Q: What is the target, and where is its site?

A: It is the toxin CcdB from Betaproteobacteria. The site spans its C-terminal helix and tail, with neighboring strands and loops.

Q: The target sequence is MARFDVYTNPDRSERVHTPFIIDLQNSFLVMLDTFVAVPLRVEAVIPGRLANIHPVFTIAGQDLVMDTPMMATFPKRGLGRPVTNLHSSQLDIQDALDALLGEY

The starting design, a 73-residue helical minibinder, is SLEEEWKELLKRIKKNKDKIKKFDLDIAFDIYVYALQVRKLLKKKKDGDEETEEMIRIYNKMIKEMLEEVENN

Folding the sequences together gives this model.
């Protein structure tokens, strides 16, 4: 698994609104059975319009919002193969992390 | 305290934002991800939650070490 790998959300009950998650962690092996990721969600469930915190990416033909404030630890178990990797968008993702951290 | 240490690290991150990104973008991502995780853990931490406190210590240590690497170059 690599940073910016996109996975199908392993929680089937969430997939209608949160079809994918994006991996943001790969440089430290502190938690071998978990990783830090952010949900990629349909716009209808994210009412905010802070484009710099919530960038939009097209995944498998679907426009999805990176819900950056919902960054969390996810179990590695039940994770399939990555469907894509968003390394090409790393600067937009970095800007979202900058914006979120700057709220302190 | 763990929260005070994190707040000091956060000040250093913000002061050095451009230098961190120019130094190494992977290190910049790790610093930001771990700082945001510590914020989340501090918010939900309850007194006596030794596992959460240990995770915060690990993340703070990693942030500090990465910042030292950036600052020394």
């Amino acid at each position: 698994m690599a940073r910016f790998d996109v996975y199908t959300n392993p929680d089937r009950s969430e997939r209608v609104h949160t079809p994918f998650i994006i991996d943001l962690q790969n440089s430290f092996l502190v938690m071998l059975d978990t990783f830090v990721a952010v949900p990629l969600r349909v716009e209808a469930v994210i009412p905010g319009r802070l484009a710099n915190i919530h960038p939009v990416f097209t995944i498998a033909g679907q426009d999805l919002v990176m819900d950056t404030p919902m960054m969390a630890t996810f179990p590695k178990r039940g994770l399939g193969r990555p469907v894509t990797n968003l390394h090409s968008s790393q600067l937009d993702i970095q800007d979202a992390l900058d914006a979120l951290l700057g709220e302190y | 305290s763990l929260e005070e240490e994190w707040k000091e690290l956060l000040k250093r991150i913000k002061k050095n934002k451009d230098k961190i990104k120019k130094f190494d973008l992977d290190i910049a991502f790790d610093i930001y991800v771990y700082a945001l995780q510590v914020r989340k853990l501090l918010k939900k931490k309850k007194d006596g939650d030794e596992e959460t406190e240990e995770m915060i210590r690990i993340y703070n240590k990693m942030i500090k070490e990465m910042l030292e690497e950036v600052e020394n170059n």

How are replacements in the binder judged?

A: Each step is compared with the current lead, initially the starting design. All structures and effects come from comparing computer predictions of the interface, and none is measured.

Q: The first step is I13E/V33I. Binder Ile13 grazes target Leu101, and Val33 rests against target Leu24, Val36 and Met71. What happens?

A: Predicted binding is weaker. Ile33 adds target Leu97, but Glu13 has no lasting partner, and binder Lys21 loses its salt bridge to target Asp98. A charge near the hydrophobic patch may be responsible, though neither replacement is isolated.

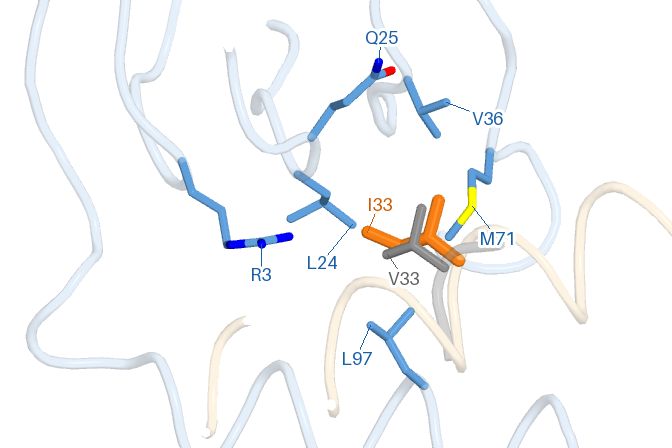
V33I near target Leu24, Val36, Met71 and Leu97, with the old side chain gray, the new one orange and target residues blue. Here and below, any dashes link polar atoms that lie close in one sampled model; the description keeps to bonds found in a majority of the models.

Q: And W6V/F29N? Binder Trp6 touches target Tyr104, while Phe29 sits among target Arg3, Phe4, Gln90, Ile93, Gln94 and Leu97.

A: It scores far below the lead, and the binder cannot be placed reliably. Small, polar asparagine probably cannot fill the ring's largely hydrophobic pocket, though Val6 may contribute.

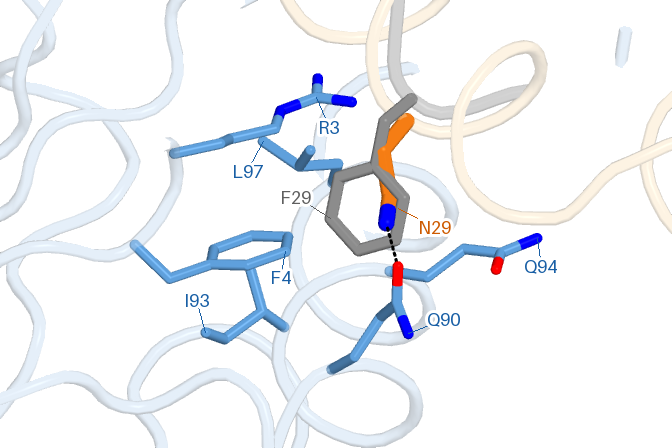
F29N with target Arg3, Phe4, Ile93 and Leu97.

Q: F29N/Y32K changes that pocket residue along with binder Tyr32, which contacts target Gln94, Leu97 and Leu101 and hydrogen-bonds to Asp98. What follows?

A: The predicted effect is strongly negative, with no dependable binding arrangement. Losing both rings likely strips hydrophobic cover from the target's helix.

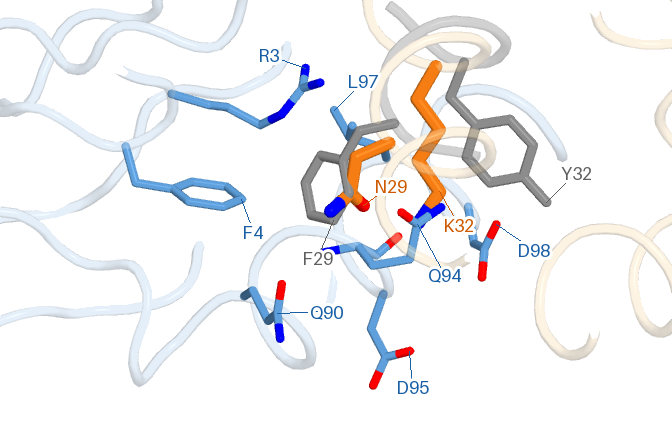
F29N/Y32K laid onto the lead's pose, near target Phe4, Gln94, Leu97 and Asp98.

Q: What about W6F alone, changing the binder ring beside target Tyr104?

A: It is predicted to be harmless. Phe6 makes no persistent contact, while binder Ala35 and Arg39 pick up target Leu101. The tryptophan's contact appears dispensable.

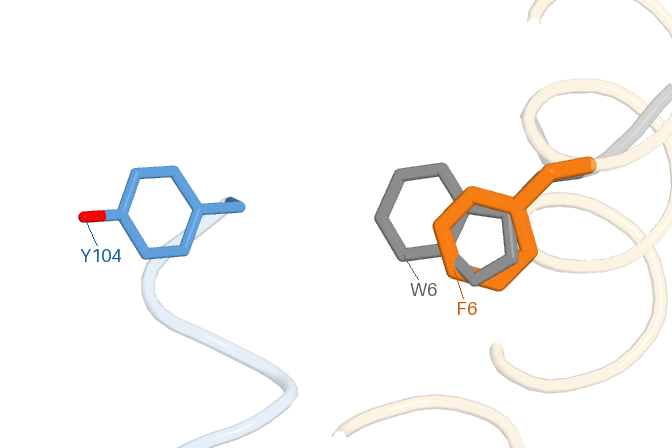
W6F beside target Tyr104.

Q: In K21D/A28E, binder Lys21 touches target Gln94 and pairs with Asp98, and Ala28 just brushes Gln94. How does it fare?

A: Predicted binding is much weaker, and the binder's position becomes uncertain. The added acids are plausibly repelled by target Asp95 and Asp98.

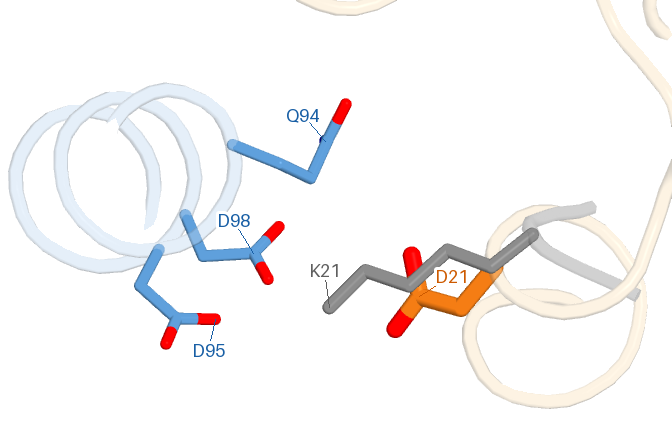
K21D laid onto the lead's pose, near target Gln94, Asp95 and Asp98.

Q: And A28L, enlarging that binder alanine at the edge of target Gln94?

A: It scores level with the lead. Leu28 leans on Gln94, but binder Lys21 loses both Gln94 and its salt bridge to target Asp98, so gain and loss may cancel.

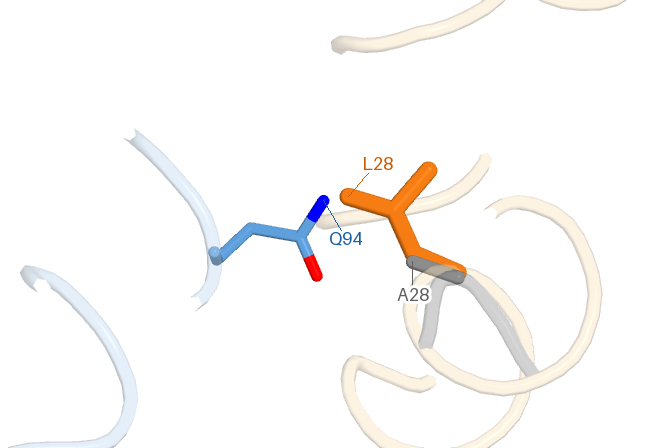
A28L beside target Gln94.

Q: K14E/F29R changes binder Lys14, which hydrogen-bonds to the backbone of target Tyr104, and the pocket-filling Phe29. What is predicted?

A: The pair is predicted to impair binding severely, leaving no trustworthy placement. Arginine would bring positive charge into a greasy pocket beside target Arg3, and glutamate cannot donate lysine's hydrogen bond. Either could matter.

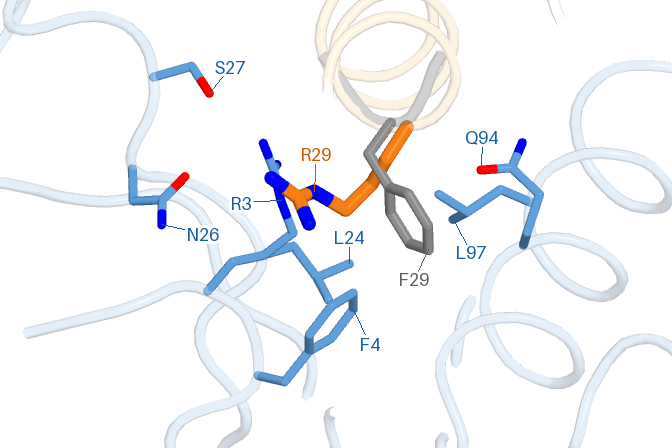
F29R laid onto the lead's pose, near target Arg3, Phe4, Leu24 and Leu97.

Q: What about L25G/F29Y? Binder Leu25 touches target Gln90, next to the pocket holding Phe29.

A: It scores below the lead, and how it docks is unclear. The ring survives, but its hydroxyl may suit the pocket poorly, or glycine may loosen the binder's second helix.

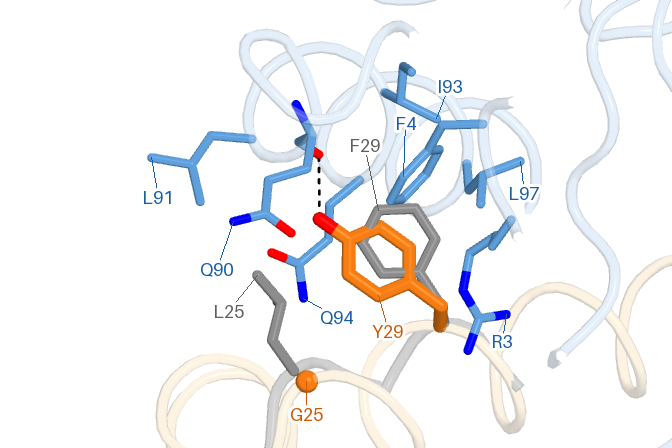
L25G/F29Y near target Phe4, Gln90, Ile93 and Leu97.

Q: W6F/A35F changes binder Trp6, against target Tyr104, and Ala35, which skims target Leu101. What results?

A: Predicted binding is essentially unchanged. Phe35 reaches both target residues, while Phe6 stays out of contact and binder Leu36 loses Leu101. The new ring seems to redistribute packing without adding to it.

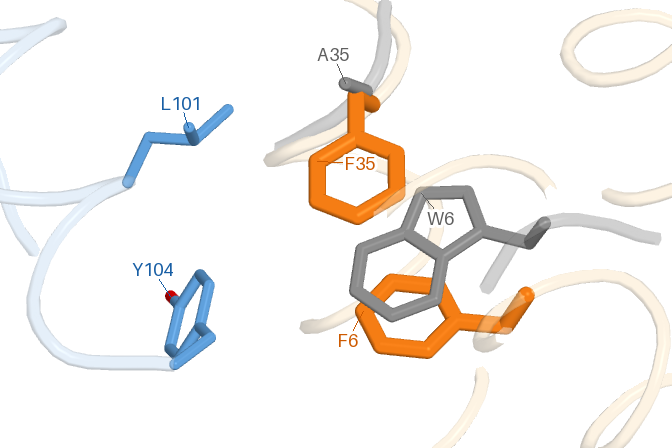
W6F/A35F beside target Leu101 and Tyr104.

Q: And A35Q/I58T? Binder Ala35 lies at the fringe of target Leu101, and Ile58, in the third helix, has no regular target partner.

A: This is predicted to be very harmful, with no well-defined complex. Glutamine may be too polar beside Leu101, or threonine may unsettle the binder's fold. The contacts cannot decide.

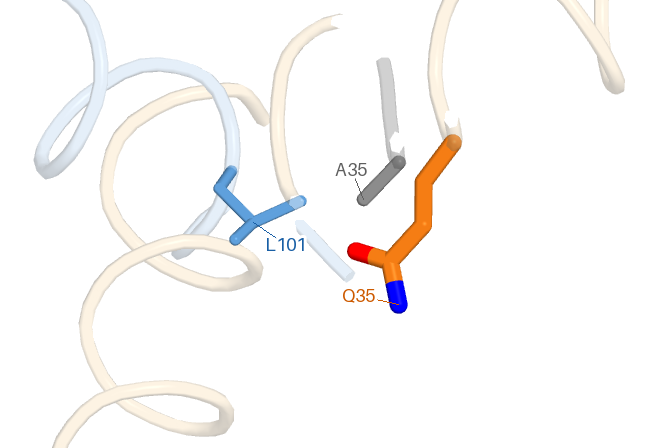
A35Q laid onto the lead's pose, beside target Leu101.

Q: In I20R/Y32L, binder Ile20 makes no lasting target contact, while Tyr32 covers target Gln94, Leu97 and Leu101 and hydrogen-bonds to Asp98. How does it compare?

A: It scores far above the starting design and becomes the current lead. Arg20 forms a salt bridge with target Asp98, and binder Lys21 gains one with target Asp95. Leu32 still touches Gln94, Leu97 and Asp98. The smaller residue may make room for charge pairing while keeping hydrophobic cover, but the credit belongs to the pair.

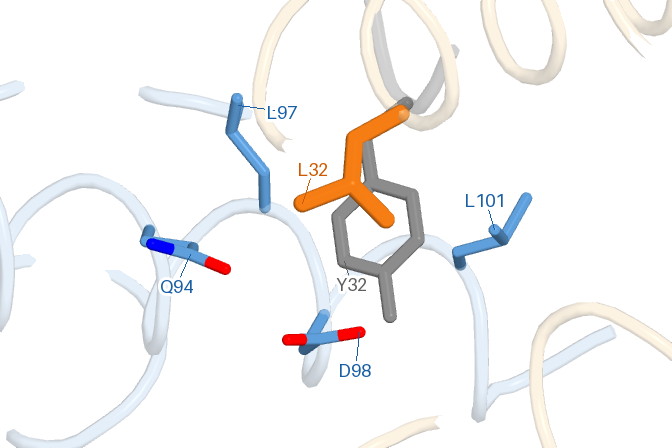
Y32L with target Gln94, Leu97, Asp98 and Leu101.

Q: What does R39P do? Binder Arg39, in the second helix, lies against target Tyr104.

A: It is predicted to improve binding and is carried forward. Pro39 touches the same tyrosine, so the contacts do not explain the gain. Proline usually disrupts helices, making this a poor basis for a general rule.

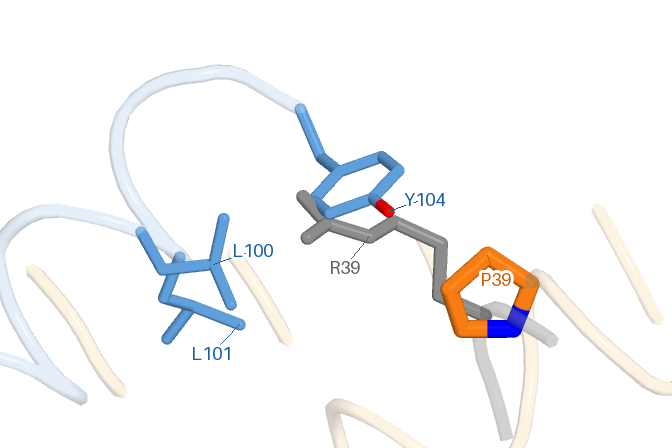
R39P near target Leu100, Leu101 and Tyr104.

Q: And L10F/A35V? Binder Leu10 contacts target Leu101 and Tyr104, and Ala35 lightly touches Leu101.

A: The predicted effect is strongly negative. Both new residues touch Leu101, but Phe10 and binder Trp6 lose Tyr104, while the binder's third helix meets target Phe28 and Leu29. Extra bulk may shift the binder on the target's tail.

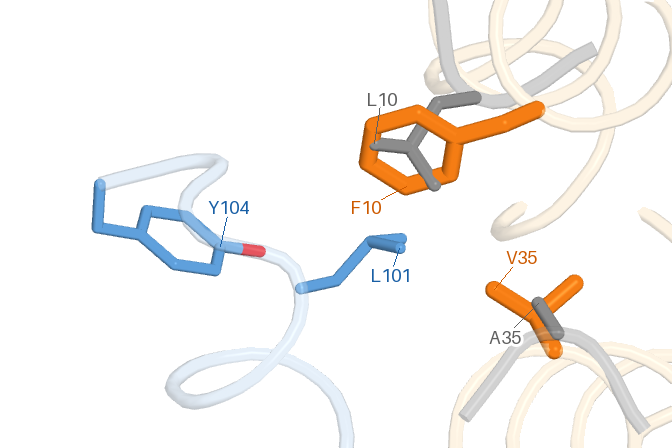
L10F/A35V beside target Leu101 and Tyr104.

Q: In K21R/Q37M, binder Lys21 touches target Gln94 and pairs with Asp95 and Asp98, while Gln37 only grazes target Val36, Met71 and Thr73. What happens?

A: Predicted binding is stronger, making this the current lead. Arg21 keeps the salt bridges and adds a hydrogen bond to Gln94. Met37 settles against target Val36, Met71 and Ala72, a nonpolar surface that probably suits it better than glutamine. Either or both may supply the gain.

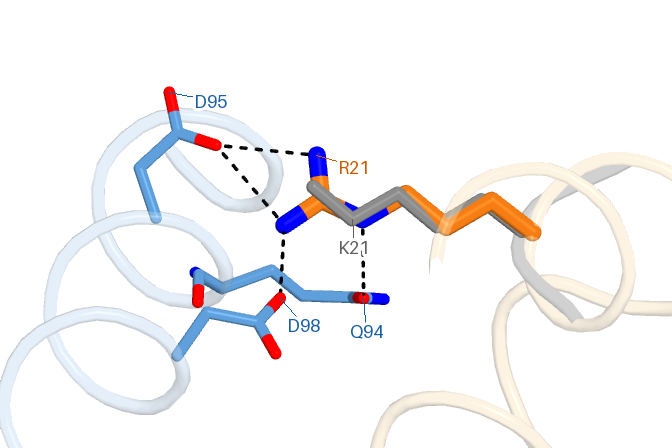
K21R with target Gln94, Asp95 and Asp98.

Q: What about K40D? Binder Lys40 rests on target Met71 and hydrogen-bonds to the backbone there and at Pro69.

A: The predicted effect is neutral. Asp40 gives up those contacts, while binder Lys14 picks up target Leu101. These peripheral hydrogen bonds may be worth little, since water can substitute for them.

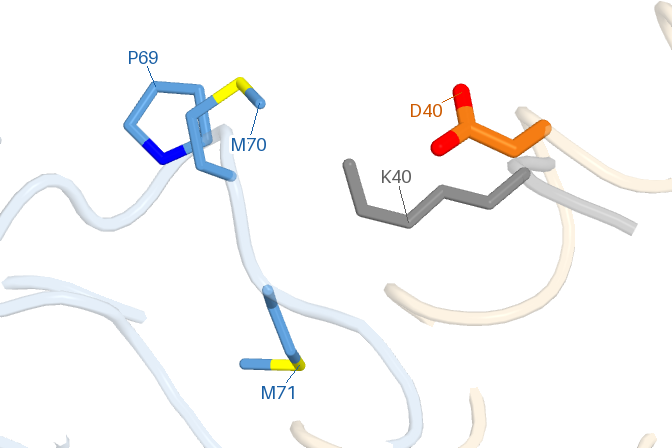
K40D near target Pro69, Met70 and Met71.

Q: K17R/D30E changes binder Lys17, against target Asp98, and Asp30, which pairs with target Arg3 and hydrogen-bonds to Asn26. How does it score?

A: About the same as the lead, which stays. Arg17 bridges to target Asp95 and Asp98, and Glu30 keeps Arg3 but loses Asn26. Binder Arg21 also drops its hydrogen bond to target Gln94, so the changes may offset each other.

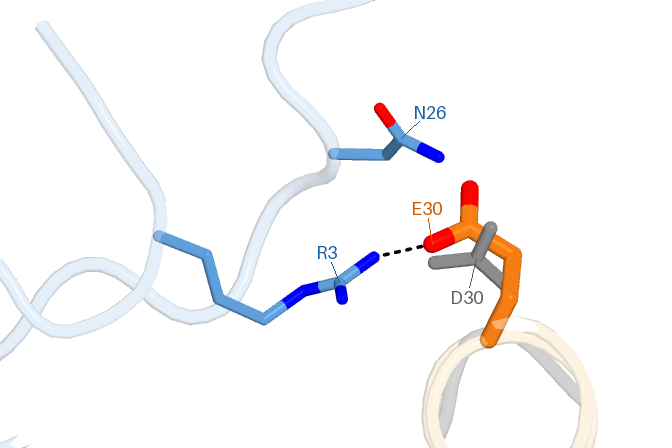
D30E with target Arg3 and Asn26.

Q: And L10F/L36Q? Binder Leu10 touches target Leu101 and Tyr104, and Leu36 nestles among those residues and target Met71, Leu97 and Leu100.

A: It is predicted to impair binding greatly. Phe10 again loses Tyr104. Gln36 keeps Met71 and Leu100 and hydrogen-bonds to the Leu97 backbone, but lets go of Leu101 and Tyr104. A polar group likely fits this hollow poorly, although Phe10 is also suspect.

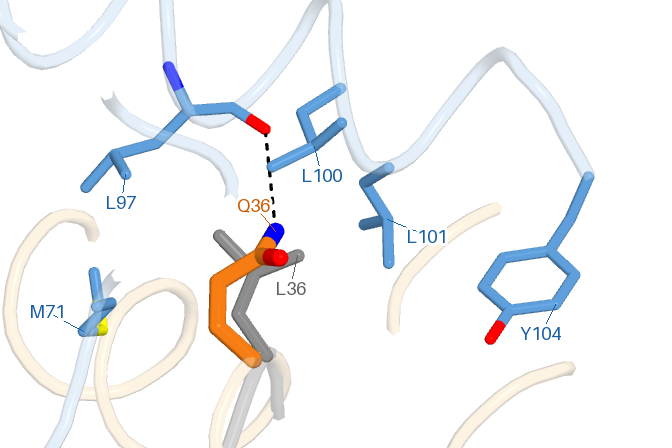
L36Q among target Met71, Leu97, Leu100, Leu101 and Tyr104.

Q: What about K17R/L36K, changing binder Lys17 beside target Asp98 and Leu36 in that hollow?

A: Predicted binding is far weaker. Arg17 makes its salt bridges again, but Lys36 retains only target Met71, and the binder's first helix loses contacts with target Tyr104. Since K17R appeared in a neutral step, a charge in the hollow is the likelier cause.

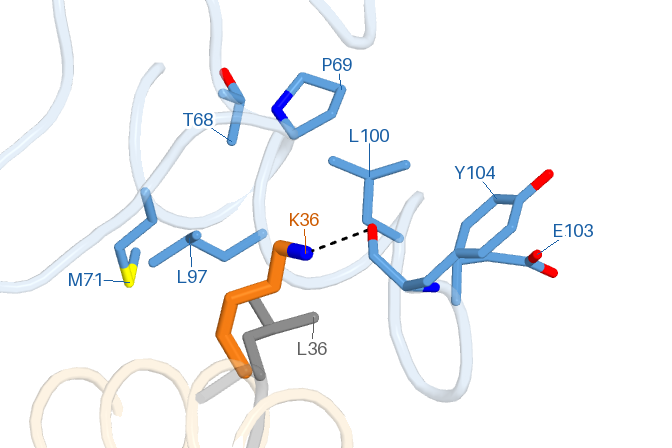
L36K near target Met71, Leu97, Leu100 and Tyr104.

Q: And R21I/L36E? Binder Arg21 engages target Gln94, Asp95 and Asp98, and Leu36 fills the same hollow.

A: It scores far below the lead, with no reliable docking. Isoleucine cannot form salt bridges, and glutamate would put a charge among leucines, so both probably cost something.

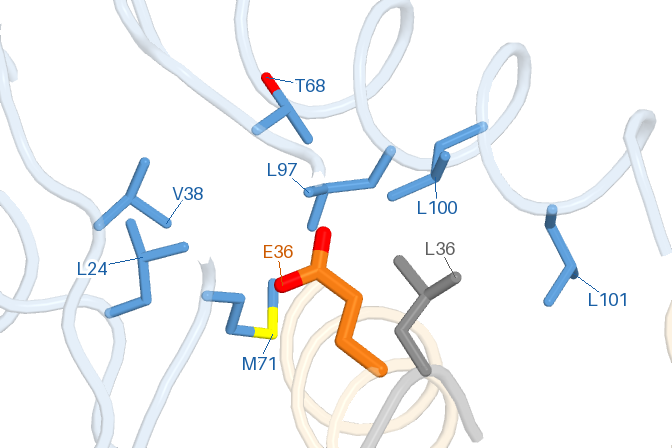
L36E laid onto the lead's pose, near target Met71, Leu97, Leu100 and Leu101.

Q: Which design comes out best?

A: The one carrying I20R/K21R/Y32L/Q37M/R39P, which scores far above the start and has a confidently predicted interface.

Its sequence is SLEEEWKELLKRIKKNKDKRRKFDLDIAFDILVYALMVPKLLKKKKDGDEETEEMIRIYNKMIKEMLEEVENN

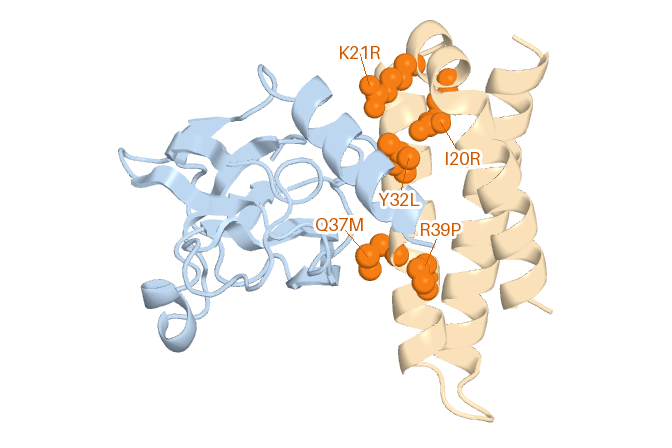
The final complex, with the target pale blue, the binder pale orange and side chains that differ from the start as orange spheres.

Q: What does this target want from a binder?

A: The predictions favor hydrophobic anchors on the binder's second helix: Phe29 against target Phe4, Ile93 and Leu97, and Leu36 among target Met71, Leu97, Leu100 and Leu101. Binder Leu32 and Met37 flank them, Leu10 covers target Leu101 and Tyr104, and Pro39 is favored for unclear reasons.

Around this core they favor complementary charges, with binder Arg20 and Arg21 facing the target's acidic Asp95 and Asp98 patch, and binder Asp26 and Asp30 near target Arg3. Binder positions 6 and 40 tolerate losing their contacts, and 28 and 35 can accept larger hydrophobic residues without gain.

They disfavor polar or charged residues at binder positions 29 and 36, acids facing the target's aspartates, and phenylalanine at binder position 10, though each of these warnings rests on paired replacements.